The target is the toxin component of a toxin-antitoxin system from Faecalitalea cylindroides: MFKKLKEIGQHTSDIECILVVGSVATGTNTIGSDLDIMIITANKSFLVQDKSFIEYFGIVINSKIEYYSACTSIRVWYQDENEIEFGMVDPSWISLPLDSGTRKVLTEGYKIIIDKKHYCQNLPL

The starting binder is a nanobody: QLQLVESGGGLVQAGGSMRLSCAASRNSIISSMGWHRQAPGKQRELVAKIWYELTLYADSVKGRFTISRDNTKNTVYLQMNSLKVEDTAVYYCAAFDPSTGQTYWGQGTQVTVSS

Predicted starting complex, target first:
């Protein structure tokens, strides 16, 4: 899983940073926990419209897109019963000063998969 | 409208090789291109896709098929080696055009692998 996320980030110029968040990032996940991923991209609508990257993690059974003010969520259900939620956000999501929602997500725990722009360097957390 | 022109299909003996080509009709930005196939009585399935610099293959063709793209010609190629009778299908080119938000399909080309 994390190897594939890193490969996608390395070979996709529009992806600037990938974080694992939520219970998997903190090691508090249980059997059946979904995987929560933040993807920071300056070209969010392009990646959301194509969605080709979700196919790299397995056979897609279904997906659901939800639009929030700062984040576009793509939740994906795979044939192997894995569930991944991709939170697609603009670079402004992690810009300083941190929005209160962003600060909460990061303070609760995250793991850096790839950070091409060094957004996570020197975060005031 | 984006139009896709496929070429290269036909009859080949098992163990042989074949190359398919698919050219897009215009010079628009295309985020992904690839190949699907449909055997008689089966659903259409992904064979190979290129997205950015990443390739994705169906498990049944991995190691035998190679997809490549020439962005200067808006053309995708499928090199099919070590062909099996099970590879017999109509092969469809597909491309996603982000300006329309739609996937466009070629007319299909028959590939028949004889034993």
């Amino acid at each position: 899983m994390f190897k594939k996320l890193k490969e996608i980030g390395q070979h996709t110029s529009d992806i600037e940073c990938i974080l694992v968040v939520g219970s998997v990032a903190t090691g508090t996940n249980t059997i059946g926990s979904d995987l929560d991923i933040m993807i920071i991209t300056a070209n969010k609508s392009f990646l959301v419209q194509d969605k080709s990257f979700i196919e790299y993690f397995g056979i897609v059974i279904n997906s659901k897109i939800e639009y929030y003010s700062a984040c576009t969520s793509i939740r994906v259900w795979y044939q192997d019963e894995n569930e991944i939620e991709f939170g697609m956000v603009d670079p402004s999501w992690i810009s300083l000063p941190l929005d209160s929602g962003t600060r909460k997500v990061l303070t609760e725990g995250y793991k850096i998969i790839i950070d091409k722009k060094h957004y996570c360097q020197n975060l005031p957390l | 409208q984006l139009q896709l022109v496929e070429s290269g299909g036909g009859l080949v003996q098992a163990g042989g090789s074949m190359r398919l080509s698919c050219a897009a009709s215009r010079n628009s930005i295309i985020s992904s291109m690839g190949w699907h196939r449909q055997a008689p009585g089966k659903q259409r399935e992904l064979v190979a896709k290129i997205w950015y610099e990443l390739t994705l293959y169906a498990d049944s063709v991995k190691g035998r098929f190679t997809i490549s793209r020439d962005n200067t010609k808006n053309t995708v190629y499928l090199q099919m080696n070590s062909l099996k009778v099970e590879d017999t299908a109509v092969y469809y080119c597909a491309a996603f055009d982000p300006s329309t938000g739609q996937t466009y399909w070629g007319q299909g080309t028959q590939v028949t692998v004889s034993s």

The site combines the target's helical residues E7, I8, H11, F46, L47, Q49, S52, F53, E55 and Y56 with loop residues T12, S13, D14 and D50. Numbering runs sequentially along each chain, without an antibody scheme. Every structure and outcome here is computed, and none has been measured.

Problem: Round 1 tries Y52D/G101N. In CDR2, binder Y52 rests against target T12, D14, F46 and L47 and hydrogen-bonds to D14. In CDR3, G101 grazes target Q49. What happens?

Solution: Predicted affinity falls sharply, and no reliable pose emerges. Trading an aromatic ring for a negative charge near target D14 may be costly here.

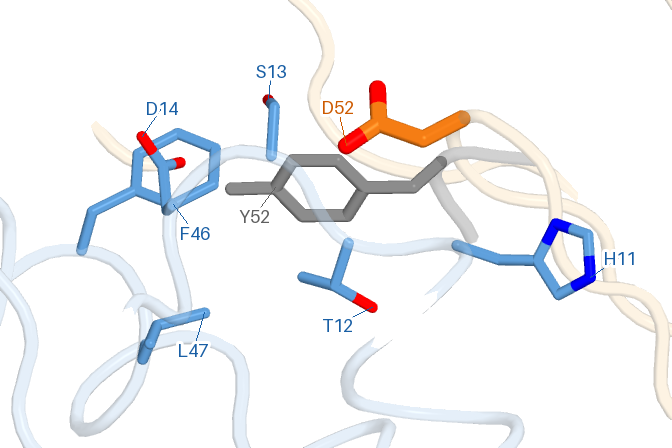
Y52D overlaid on the parent pose near target T12, D14, F46 and L47, with the old side chain gray, the new one orange and target residues blue. The close-ups each come from a single predicted structure, whose polar contacts are dashed; the text follows the consensus of the predictions, so the two can differ.

Problem: Round 2 tries Y52D/L56I/G101N, also changing binder L56, which lies against target E55 and Y56. How does this compare with the start?

Solution: It too is expected to hurt badly. The placement stays uncertain, so isoleucine does not rescue the other two substitutions.

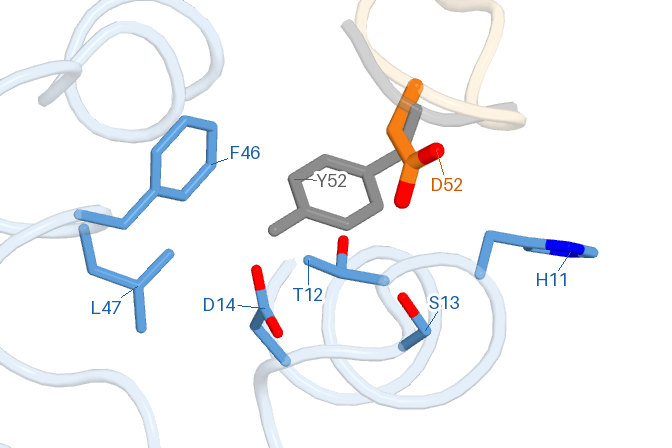
Y52D beside target T12, D14, F46 and L47.

Problem: Binder E53 brushes target H11, and binder P98 sits against target F46. What does E53K/P98L do in round 3?

Solution: Predicted affinity rises greatly, and this becomes the parent sequence. K53 now leans on target H11, and L98 keeps the contact with target F46, which binder S31 and Y52 lose. Binder S32 gains a backbone hydrogen bond to target D50. Lysine may suit this acidic site, and leucine the aromatic ring, but their contributions cannot be separated.

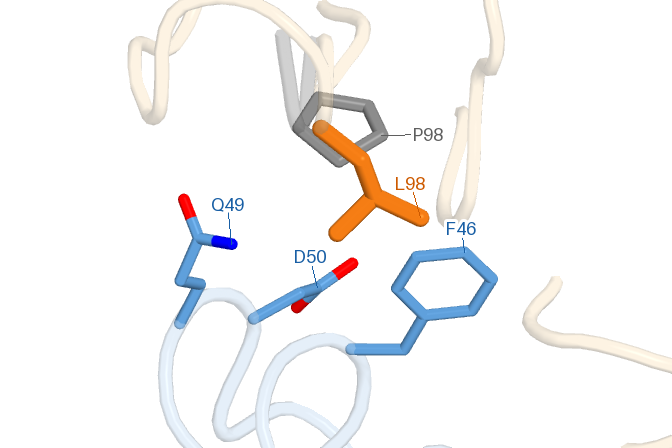
P98L beside target F46, Q49 and D50.

Problem: Round 4 brings W51F/T55P/G101N. Binder W51 covers target T12, L47, S52 and F53, while binder T55 and G101 skim target Y56 and Q49, respectively. Which way does it go?

Solution: The set is predicted to impair binding severely, leaving no dependable pose. A smaller ring may underfill tryptophan's space in this setting.

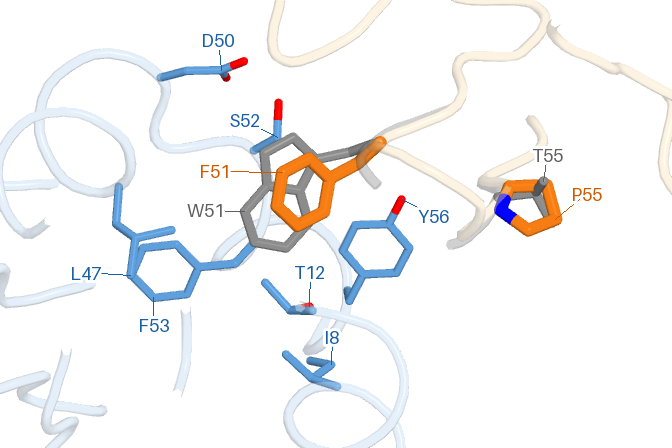
W51F/T55P overlaid on the parent pose near target L47, F53 and Y56.

Problem: Round 5 tests K49A/Y52P/L56F. Binder K49 hydrogen-bonds to target S52 and forms a salt bridge with target E55. Binder Y52 meets target T12 and D14, and binder L56 meets target E55 and Y56. What follows?

Solution: Predicted affinity decreases steeply, with no convincing arrangement. Alanine cannot keep the salt bridge and proline may distort CDR2, so either could contribute.

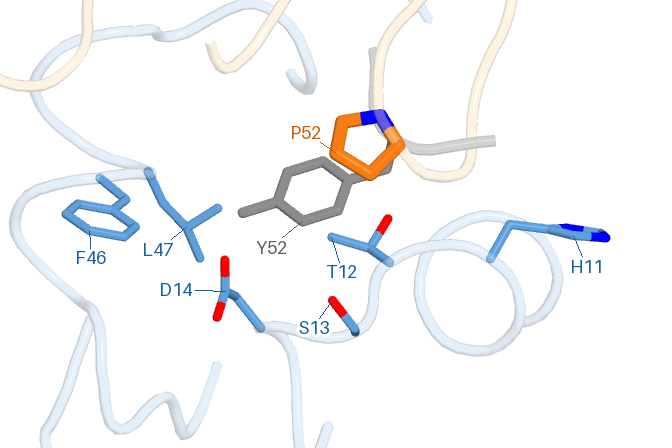
Y52P overlaid on the parent pose near target T12 and D14.

Problem: Binder W51 and L56 span the patch around target F53 and Y56, and binder F96 lies over target Q49 and D50. How does W51N/L56K/F96L fare in round 6?

Solution: It is expected to reduce affinity greatly, and the pose is unresolved. Removing two rings and swapping leucine for lysine probably sacrifices hydrophobic packing.

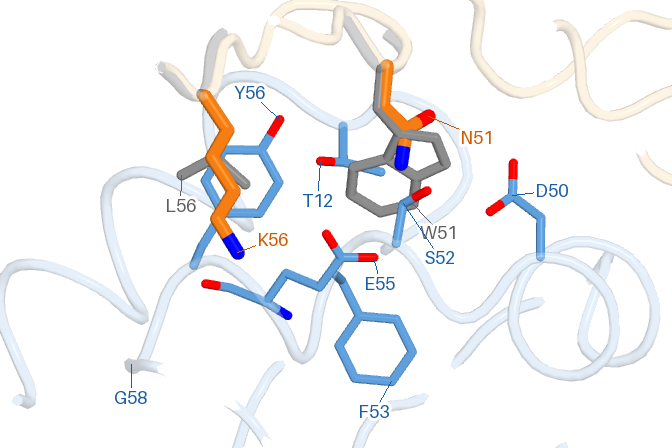
W51N/L56K overlaid on the parent pose near target F53, E55 and Y56.

Problem: Round 7 makes S31M/K53L/F96Y. Binder S31 hydrogen-bonds to target D50, K53 contacts target H11, and F96 covers target Q49 and D50. What is the effect?

Solution: Predicted affinity falls a long way. No trustworthy structure shows why, though losing serine's hydroxyl and lysine's charge could matter on an acidic surface.

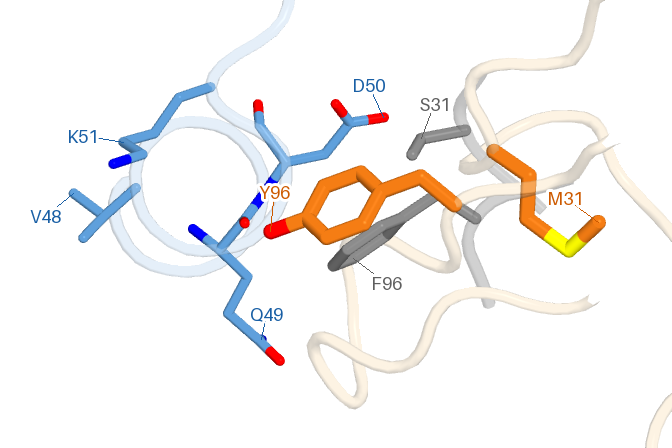
S31M/F96Y overlaid on the parent pose near target Q49 and D50.

Problem: Round 8 pairs W51F/L56I, changing the binder's ring over target L47 and F53 and its leucine against target E55 and Y56. Does this help or hurt?

Solution: The pair is expected to hurt substantially, and the nanobody cannot be placed reliably. Both substitutions stay hydrophobic, which suggests that shape matters.

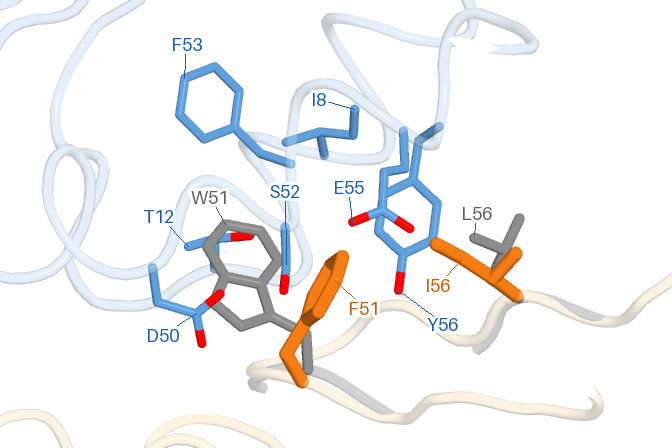
W51F/L56I overlaid on the parent pose near target F53, E55 and Y56.

Problem: Round 9 tries Y52N/T55P/G101N. Binder Y52 touches target T12 and hydrogen-bonds to target D14, while binder T55 and G101 hardly reach target Y56 and Q49. What results?

Solution: Predicted affinity increases, giving a new parent sequence. N52 hydrogen-bonds to target T12 and the backbone of target H11, N101 settles against target Q49, and P55 stays peripheral. Binder W51 shifts from target T12 toward target I8 and Y56, L98 adds a backbone hydrogen bond to target Q49, and K53 loosens from target H11. Small amides may suit these polar edges, though no single substitution can take the credit.

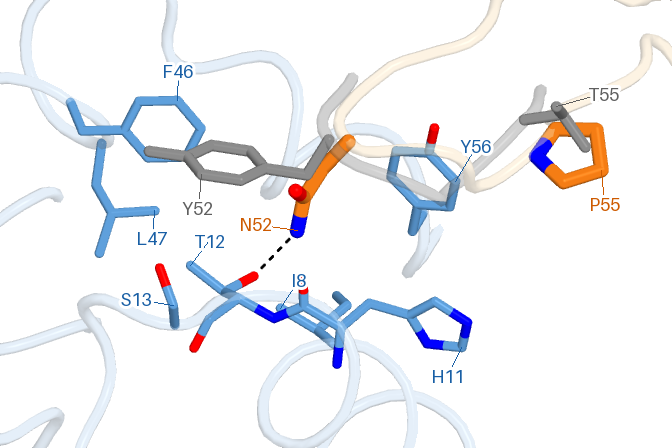
Y52N/T55P beside target H11, T12 and Y56.

Problem: Binder N52 bonds to target H11 and T12, and binder L56 still meets target E55 and Y56. What does N52D/L56I do in round 10?

Solution: It is predicted to impair binding. D52 touches target T12 and F46 without asparagine's hydrogen bonds, and I56 meets target S52 and E55. Binder W51 leaves target I8 and Y56 for target T12 and the backbone of target D50. Aspartate lacks the amide's hydrogen donor, which may be part of the cost.

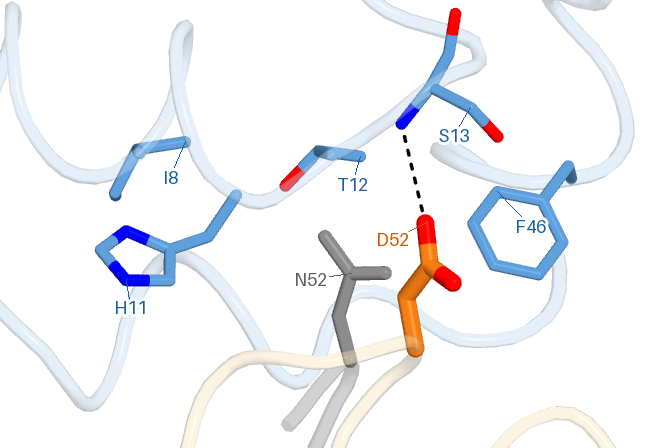
N52D beside target H11, T12 and F46.

Problem: Round 11 introduces S31H/L54H/N101Y. Binder S31 bonds to target D50, L54 nestles among target E7, I8, H11 and Y56, and N101 meets target Q49. How does it fare?

Solution: Predicted affinity decreases sharply, without a credible pose. One possible cause is that polar histidine fits leucine's partly hydrophobic niche poorly.

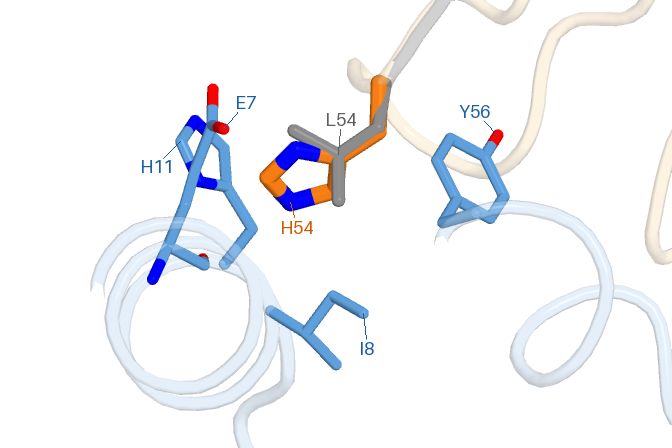
L54H overlaid on the parent pose among target E7, I8, H11 and Y56.

Problem: Binder K53 and P55 lightly touch target H11 and Y56, respectively. What comes of K53R/P55G in round 12?

Solution: The pair is expected to reduce affinity greatly, and the placement becomes uncertain. Such faint contacts do not explain this, although glycine may make CDR2 too flexible.

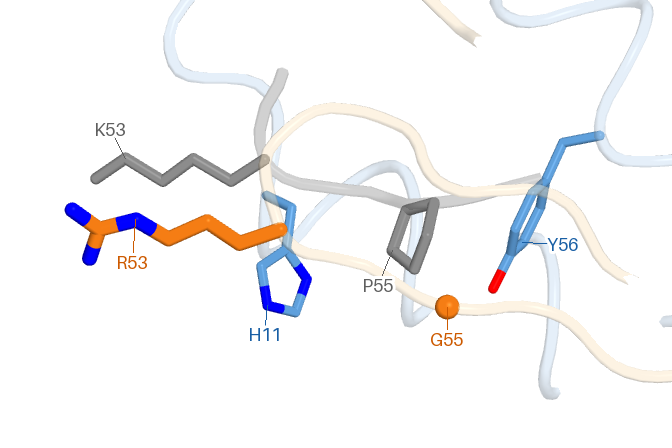
K53R/P55G beside target H11 and Y56.

Problem: Round 13 combines W51F/N52D/L56I. Binder W51 contacts target I8, F46, L47, S52, F53 and Y56. Binder N52 bonds to target H11 and T12, and binder L56 meets target E55 and Y56. What happens?

Solution: The trio is expected to enhance affinity and becomes the parent sequence. F51 covers target T12, L47, D50, S52 and F53, D52 hydrogen-bonds to the side chain and backbone of target S13, and I56 spans target S52, E55 and Y56. Binder K53 regains target H11 with a backbone-to-backbone hydrogen bond, while binder L54 loses target E7 and its bond to target Y56.

Only W51F separates this from round 10, so phenylalanine makes the difference here, despite appearing in the setbacks of rounds 4 and 8. The smaller ring may let aspartate reach target S13.

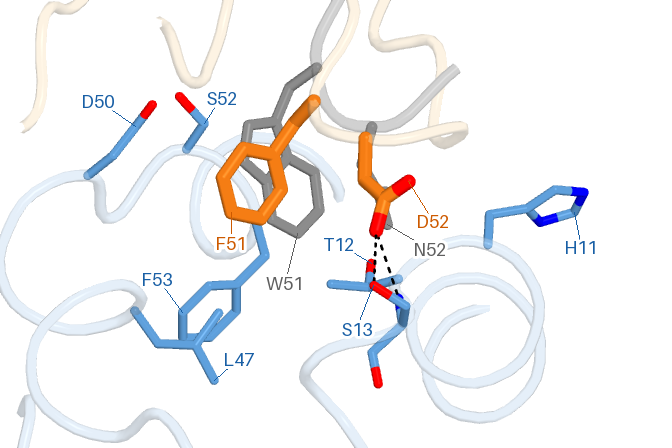
W51F/N52D beside target T12, S13, L47 and F53.

Problem: Round 14 tests S31H/S32Y/N101S. Both binder serines hydrogen-bond to target D50, S32 also bonds to target S52, and N101 rests on target Q49. What is the outcome?

Solution: Predicted affinity falls steeply, with no secure pose. Bulky rings plausibly crowd the short hydrogen bonds around target D50.

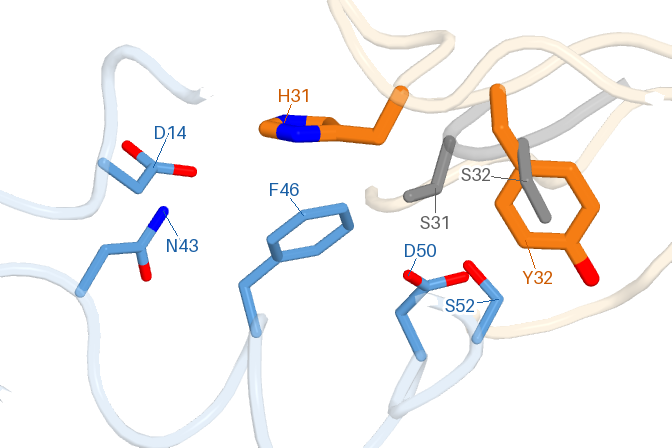
S31H/S32Y beside target F46, D50 and S52.

Problem: Binder S31 bonds to target D50, and binder L98 lies against target F46 and Q49. How does S31K/L98W fare in round 15?

Solution: It is predicted to impair binding severely. K31 forms a salt bridge with target D14 and touches target F46, while W98 spreads over target S45, F46 and Q49. These contacts apparently cannot repay the lost hydrogen bonds to target D50 and Q49.

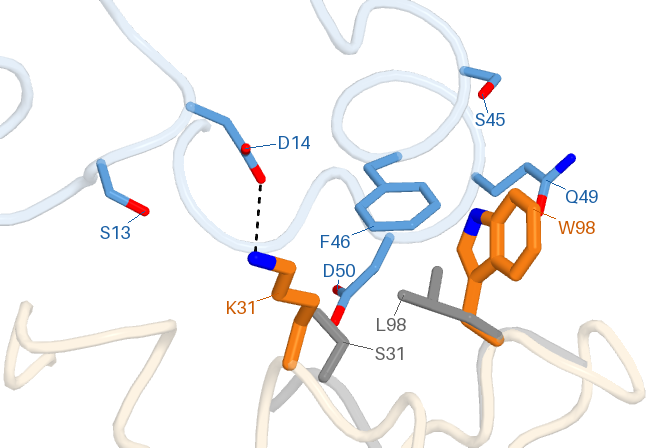
S31K/L98W beside target D14, F46, Q49 and D50.

Problem: Round 16 tries F51W/K53Q/I56S. Binder F51 covers the patch around target L47 and F53, K53 holds target H11, and I56 spans target S52, E55 and Y56. What follows?

Solution: The set is expected to hurt badly, and no reliable complex emerges. Tryptophan may again fit poorly beside binder D52, and serine offers little of isoleucine's packing surface.

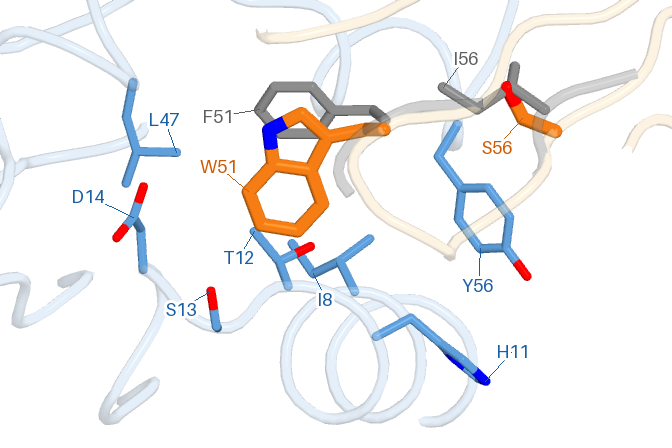
F51W/I56S overlaid on the parent pose near target T12, L47 and Y56.

The best design comes from round 13 and carries W51F/Y52D/E53K/T55P/L56I/P98L/G101N. Its modelled interface is confident, and its predicted affinity is far above that of the start: QLQLVESGGGLVQAGGSMRLSCAASRNSIISSMGWHRQAPGKQRELVAKIFDKLPIYADSVKGRFTISRDNTKNTVYLQMNSLKVEDTAVYYCAAFDLSTNQTYWGQGTQVTVSS

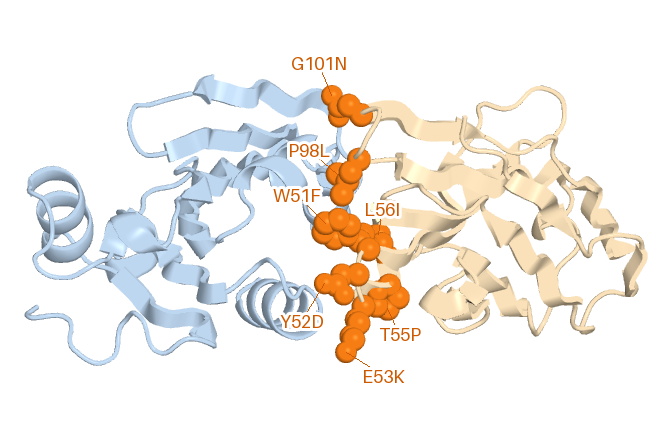
The final complex, with the target pale blue, the binder pale orange and side chains that differ from the start as orange spheres.

For this target, the predictions favor a hydrophobic CDR2 core: F51 over target L47 and F53, with L54 and I56 flanking target Y56. Polar binder residues surround it, with K49 pairing with target E55, a short hydrogen-bonding side chain at 52 meeting target T12 and S13, and K53 lying along target H11. They also favor small serines at binder 31 and 32 for target D50, and F96, L98 and N101 in CDR3 around target Q49, with L98 reaching target F46.

They argue against bulk at binder 31 and 32, polar replacements at 51, 54 and 56, glycine at 55 and removal of K49, although each was tested only alongside other substitutions. Above all, they favor choosing CDR2 residues together: F51, D52 and I56 each appear in poorer variants, yet in combination they are predicted to improve binding.